# A helical minibinder on the aromatic face of CspA

Our target was the cold shock-like protein CspA from Vibrio cholerae serotype O1: MSQKMTGSVKWFNETKGFGFISQDNGGQDVFVHFKSIVSEGFKTLAEGQRVSFTVEQGKKGPQAAQVTAL

We started from this 84-residue minibinder: SREIERMVQQAINLMETVLDFMEELRDIPEDVVERVIAIMEENRNRIIRRAGGRDRRHIRRLKRRVEEFKRRLIEIYERKLANQ

Computed backbone of the complex, before any changes:
Amino acid sequence: MSQKMTGSVKWFNETKGFGFISQDNGGQDVFVHFKSIVSEGFKTLAEGQRVSFTVEQGKKGPQAAQVTAL
Amino acid sequence: SREIERMVQQAINLMETVLDFMEELRDIPEDVVERVIAIMEENRNRIIRRAGGRDRRHIRRLKRRVEEFKRRLIEIYERKLANQ
């Protein structure tokens, strides 16, 4: 079972569907793709939005997964 | 230190993830290029501050990799602009 992390959205570009999350644990910023956002509506995040997420290994390195607004 | 080395490697991995994603976009707005560069520079500066003047080899590597990232991102951006 992957561990849920928490953080704040540092920046997210709605048009290109990607951004970065600042982790509460002091870790490095994590890349987030819009497809990883858990939402019934438009998959977007606001700067400063509190989120929970897991970190998974993507093709090129770690990425946020199961990103949920808190 | 091991902490600084880990932070440097994690920053490098993030930059590679970003470059790979940028290669897949049809186009990249200039303001996106600017913001992504600023975020990587902020991350670099945070690591430099954490090192406190120590870990000179790791910090030199980090600085080189950030400059390389900027060049590669601009090349990608220019290629995509030329293909429009």

The site lay across the target's strands, where W11, F18, F20, F31 and H33 formed an aromatic surface, bordered by polar residues such as K10, K16, Q28, D29 and K60. The binder covered it with helix 1, helix 2 and their connecting loop. Every structure and outcome I'll describe was computed, and none was measured at the bench. Each trial was compared with the baseline, the best design up to that point.

## The two helices and their connecting loop

Trial 1 combined T17I in helix 1 with V36P in helix 2, and predicted binding was stronger. The threonine had rested against target F31 and Q63; isoleucine also reached K60 and G61. Proline kept valine's contacts with target W11 and F18 and added F20. A larger, nonpolar side chain plausibly suited the surface around F31, though this trial alone could not divide the credit. Both mutations entered the baseline.

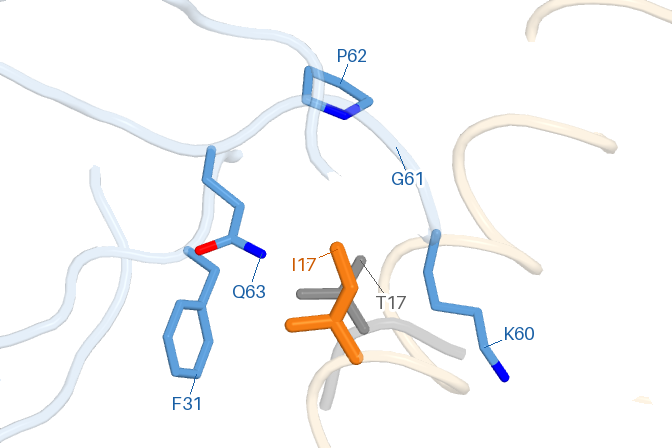
T17I, with the old side chain gray, the new one orange, and target F31, K60, G61, P62 and Q63 blue. Each close-up shows one of several predicted models, with close polar atoms joined by dashes; only those that persist from model to model count as bonds in the text.

Trial 2 put D27Y and P29Q in the loop and N43R in helix 2. Predicted binding was far weaker. The binder's D27 had held target K16 through a salt bridge and a backbone hydrogen bond, with P29 alongside, while its N43 had hydrogen-bonded to target D29. Disturbing these may have mattered, but the variant could not be placed reliably, and no single mutation could be blamed.

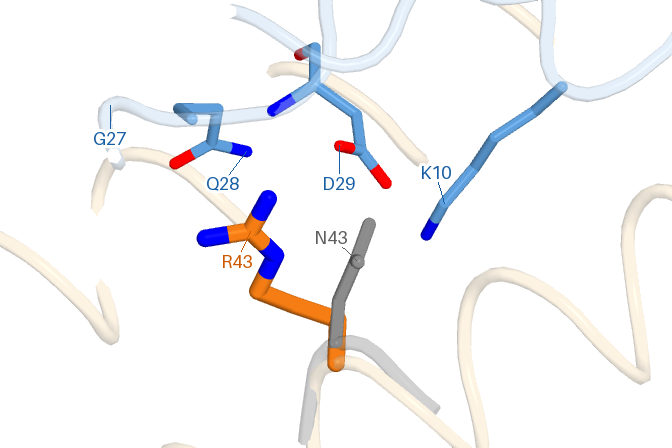
N43R beside target K10, G27, Q28 and D29.

In trial 3, F21Y in helix 1 left predicted binding about the same. The ring stayed against target F18, F31 and H33, and its new hydroxyl hydrogen-bonded to the backbone of K16. Elsewhere, binder D20 lost its salt bridge to target K60, perhaps offsetting that gain. The baseline kept phenylalanine.

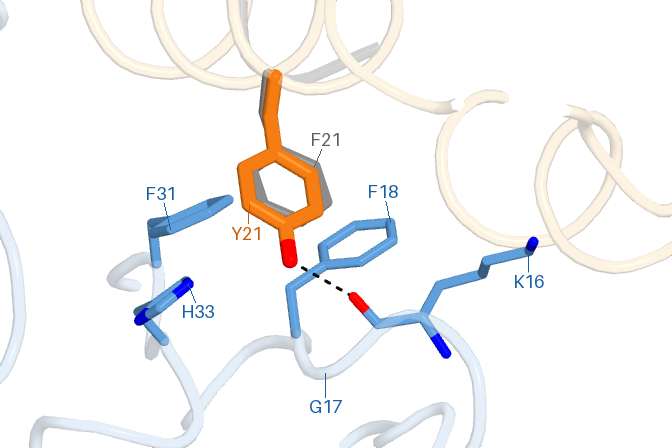
F21Y among target K16, G17, F18, F31 and H33.

Trial 4, A11S in helix 1, made little difference to predicted binding. Alanine had lacked a consistent partner, and serine only grazed target Q28, suggesting a peripheral position. Binder E42 also lost its salt bridge to target K10. The mutation was dropped.

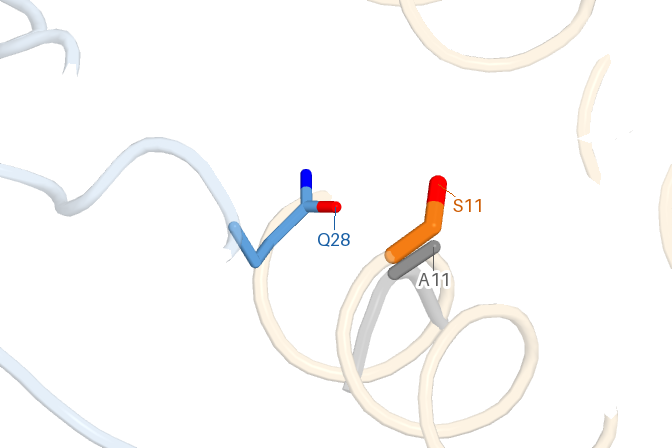
A11S near target Q28.

With I17L, P29D and D31S in trial 5, predicted binding weakened. Leucine retained target F31, G61 and Q63 but missed K60. Serine, early in helix 2, preserved the hydrogen bond to target N13. In the loop, aspartate only brushed target K16, where proline had nestled, and binder L25 lost that lysine too. Poorer packing around both lysines was a possible cause, and the baseline stood.

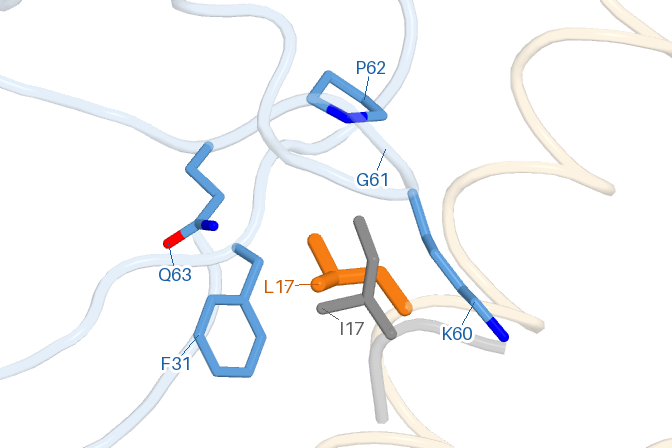
I17L with target F31, K60, G61, P62 and Q63.

## The hydrophobic center and its borders

Trial 6 brought together L14W, I17W and D27Y, and predicted binding fell sharply. Binder L14 had sat against target F20, D29 and F31, with binder I17 also on F31. The tryptophans may have crowded that surface, while tyrosine removed the charge that had paired with target K16. Without a dependable bound arrangement, both explanations remained guesses.

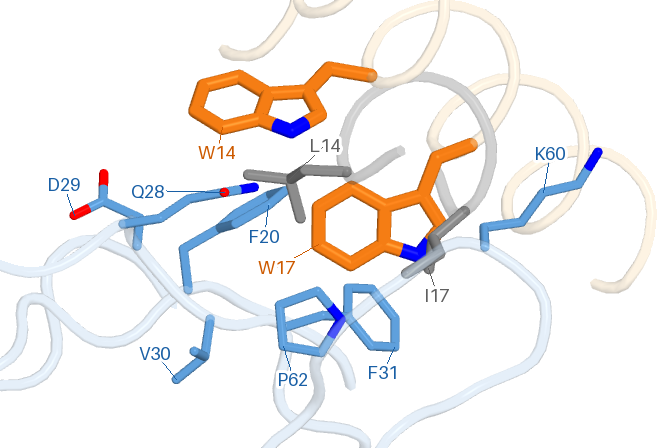
L14W and I17W with target F20, Q28, D29, V30, F31, K60 and P62.

Trial 7 made the single mutation L14Y. Predicted binding was much weaker, and again no trustworthy placement emerged. Here, replacing this one helix 1 residue was enough. I would infer that the space beside target F20 and F31 suited leucine better than a bulky aromatic ring, which also fitted the tryptophan result. Leucine stayed.

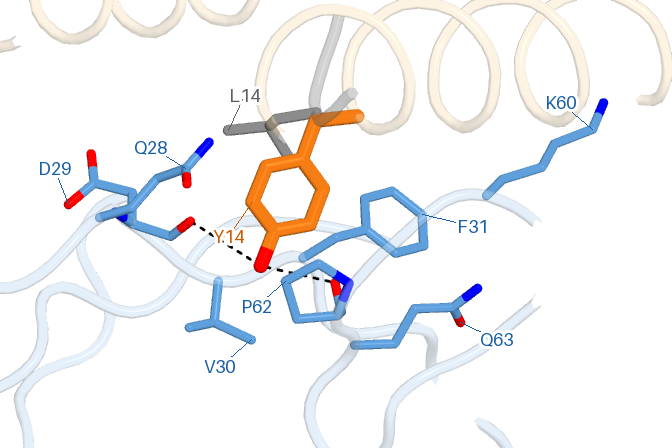
L14Y with target Q28, D29, V30, F31, K60, P62 and Q63.

For trial 8, the mutations were D20Y, M22V and P36V, and predicted binding hardly moved. In helix 1, tyrosine still leaned on target K60 but could not form aspartate's salt bridge, and valine scarcely reached target F18, which the longer methionine had contacted. Position 36 lost target F20. New backbone hydrogen bonds from binder Q10 and A11 to target Q28 may have compensated. Nothing was carried forward.

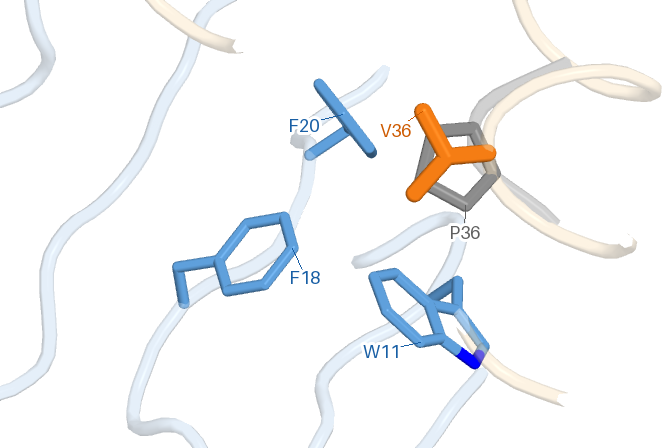
P36V beside target W11, F18 and F20.

Trial 9 changed the loop with L25D, giving far weaker predicted binding. Leucine had lain against target K16, whereas aspartate found no lasting partner. Binder F21 also lost target F18, and binder I17 lost target Q63. You might expect an acid to suit lysine, but lysine also has a long hydrocarbon stem, and nonpolar contact was apparently what this position supplied.

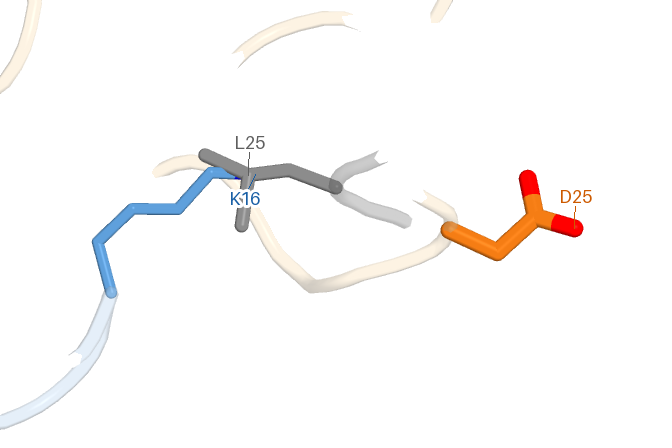
L25D near target K16.

Trial 10 paired I39Y and M40V in helix 2. Predicted binding dropped steeply. Both original side chains had touched target F20, and isoleucine had also reached target K10. Enlarging one while shortening its neighbor may have spoiled the fit, but the modelled complex was too uncertain to tell. The baseline was unchanged.

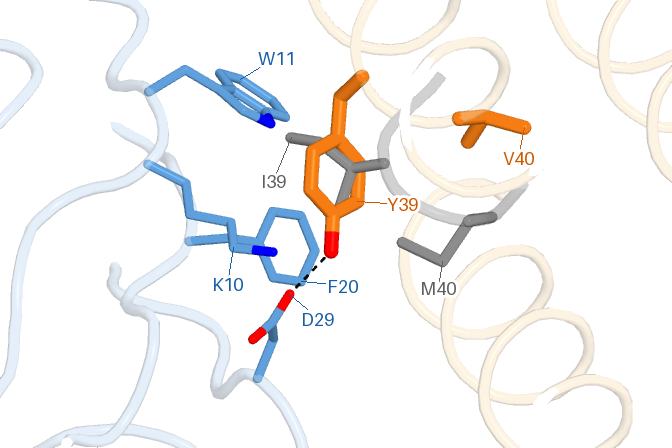
I39Y and M40V with target K10, W11, F20 and D29.

## Around the target's W11, F18 and F20

Trial 11 combined F21Y with A38E, and predicted binding stayed roughly level. Tyrosine again kept the aromatic contacts and bonded to the backbone of target K16. Position 38, in helix 2, made no sustained contact before or after. Polar links to target N13 and K10 disappeared elsewhere, and neither mutation was kept.

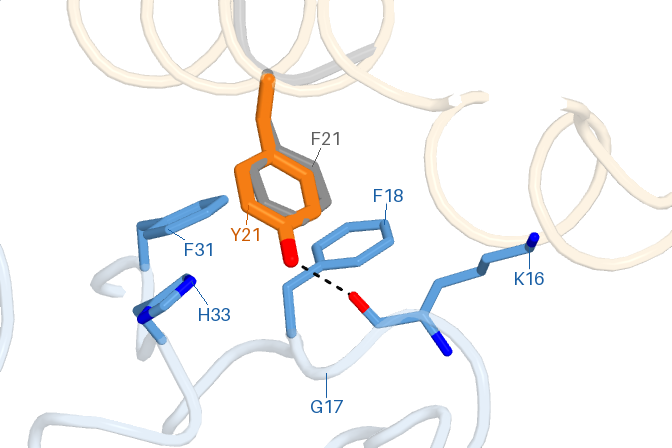
F21Y with target K16, G17, F18, F31 and H33.

Trial 12 was P36V alone, with essentially no change in predicted binding. Valine met target W11, F18 and F20, just as proline had. Because this undid half of trial 1 at no evident cost, it pointed to T17I as the likely source of that gain. Proline remained in the baseline.

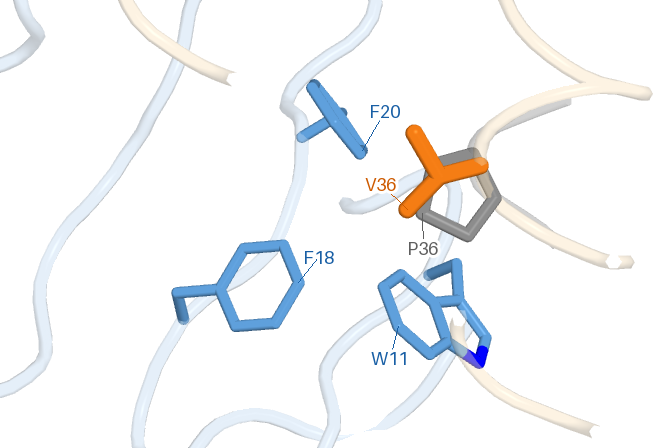
P36V against target W11, F18 and F20.

In trial 13, helix 1 received V8T, V18T and F21Y, and predicted binding strengthened. Position 8 still had no regular partner, threonine at 18 kept valine's contact with target F20, and tyrosine added its bond to the backbone of target K16. Binder L14 also gained target V30. Since F21Y alone had been neutral, the threonines or the combination presumably mattered, though the contacts did not show how. All three were carried forward.

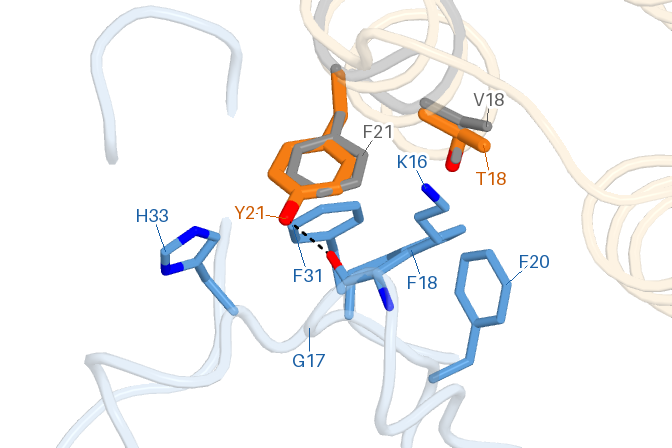
F21Y and V18T with target K16, G17, F18, F20, F31 and H33.

## From the polar rim to the aromatic face

Trial 14 introduced M7H near the start of helix 1, and predicted binding was slightly stronger. Methionine had simply rested on target Q28; histidine kept that contact and added a hydrogen bond, plausibly a better match for a polar rim. Binder R46 also gained a salt bridge to target D29, and binder R50 a hydrogen bond to the backbone of target G26. This became the baseline.

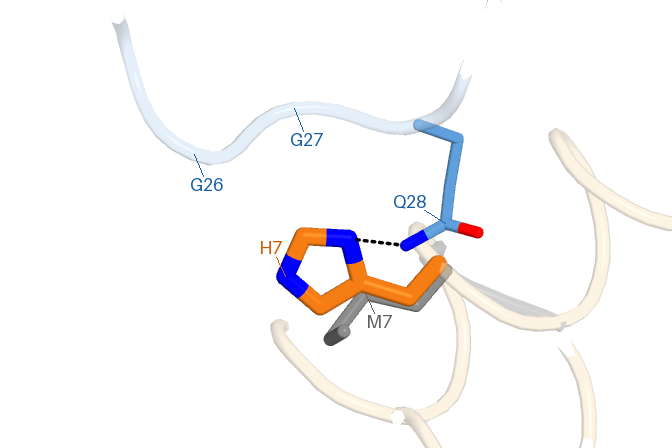
M7H beside target G26, G27 and Q28.

After P36L in trial 15, predicted binding was much as before. Proline had been touching target W11 and F20, whereas leucine touched F18 and F20. Exchanging one aromatic partner for another seemed an even trade, and the mutation was not retained.

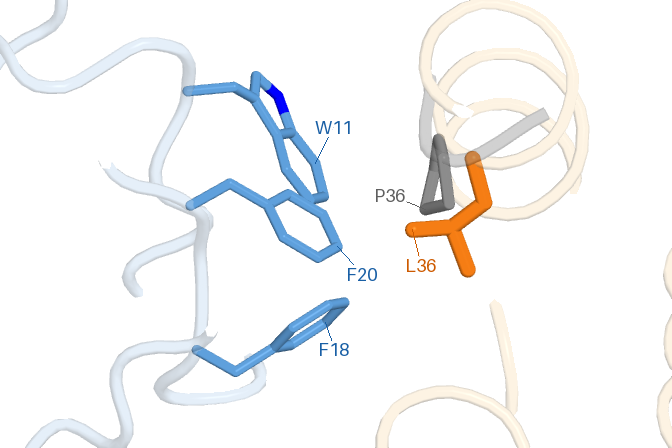
P36L with target W11, F18 and F20.

## The interface as a whole

The best design came from trial 14 and carried M7H, V8T, T17I, V18T, F21Y and V36P. Its predicted binding was far stronger than the starting design's, and its interface was modelled with confidence.

Here is its sequence: SREIERHTQQAINLMEITLDYMEELRDIPEDVVERPIAIMEENRNRIIRRAGGRDRRHIRRLKRRVEEFKRRLIEIYERKLANQ

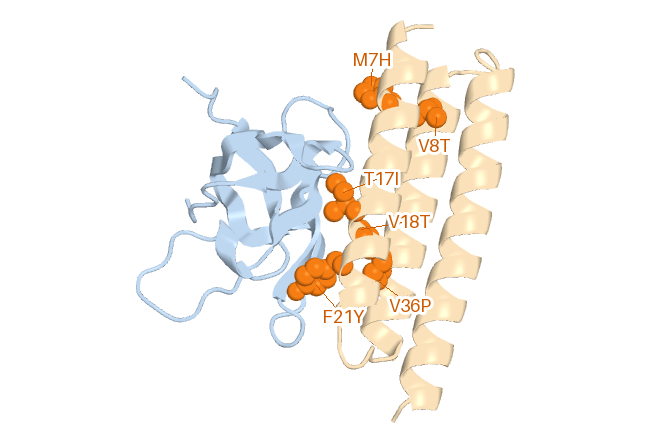
The final complex, with the target pale blue, the binder pale orange, and side chains that differ from the start as orange spheres.

So what did this target want? The predictions favored a largely nonpolar binder surface over its aromatic face: leucine at 14, isoleucine at 17, and phenylalanine or tyrosine at 21. Position 36 accepted proline, valine or leucine. Binder I39 and M40 covered target F20, though they were only tested together.

At the edges, the predictions favored nonpolar leucine at 25 against target K16 and, slightly, a hydrogen-bonding histidine at 7 beside target Q28. The best design also kept its acidic D27 and compact P29 on that lysine, although neither was tested alone.

The clearest things to avoid were a bulky aromatic at 14 and aspartate at 25. Single mutations of each kind greatly weakened predicted binding, whereas salt bridges to target K10 and K60 could be lost with little overall change.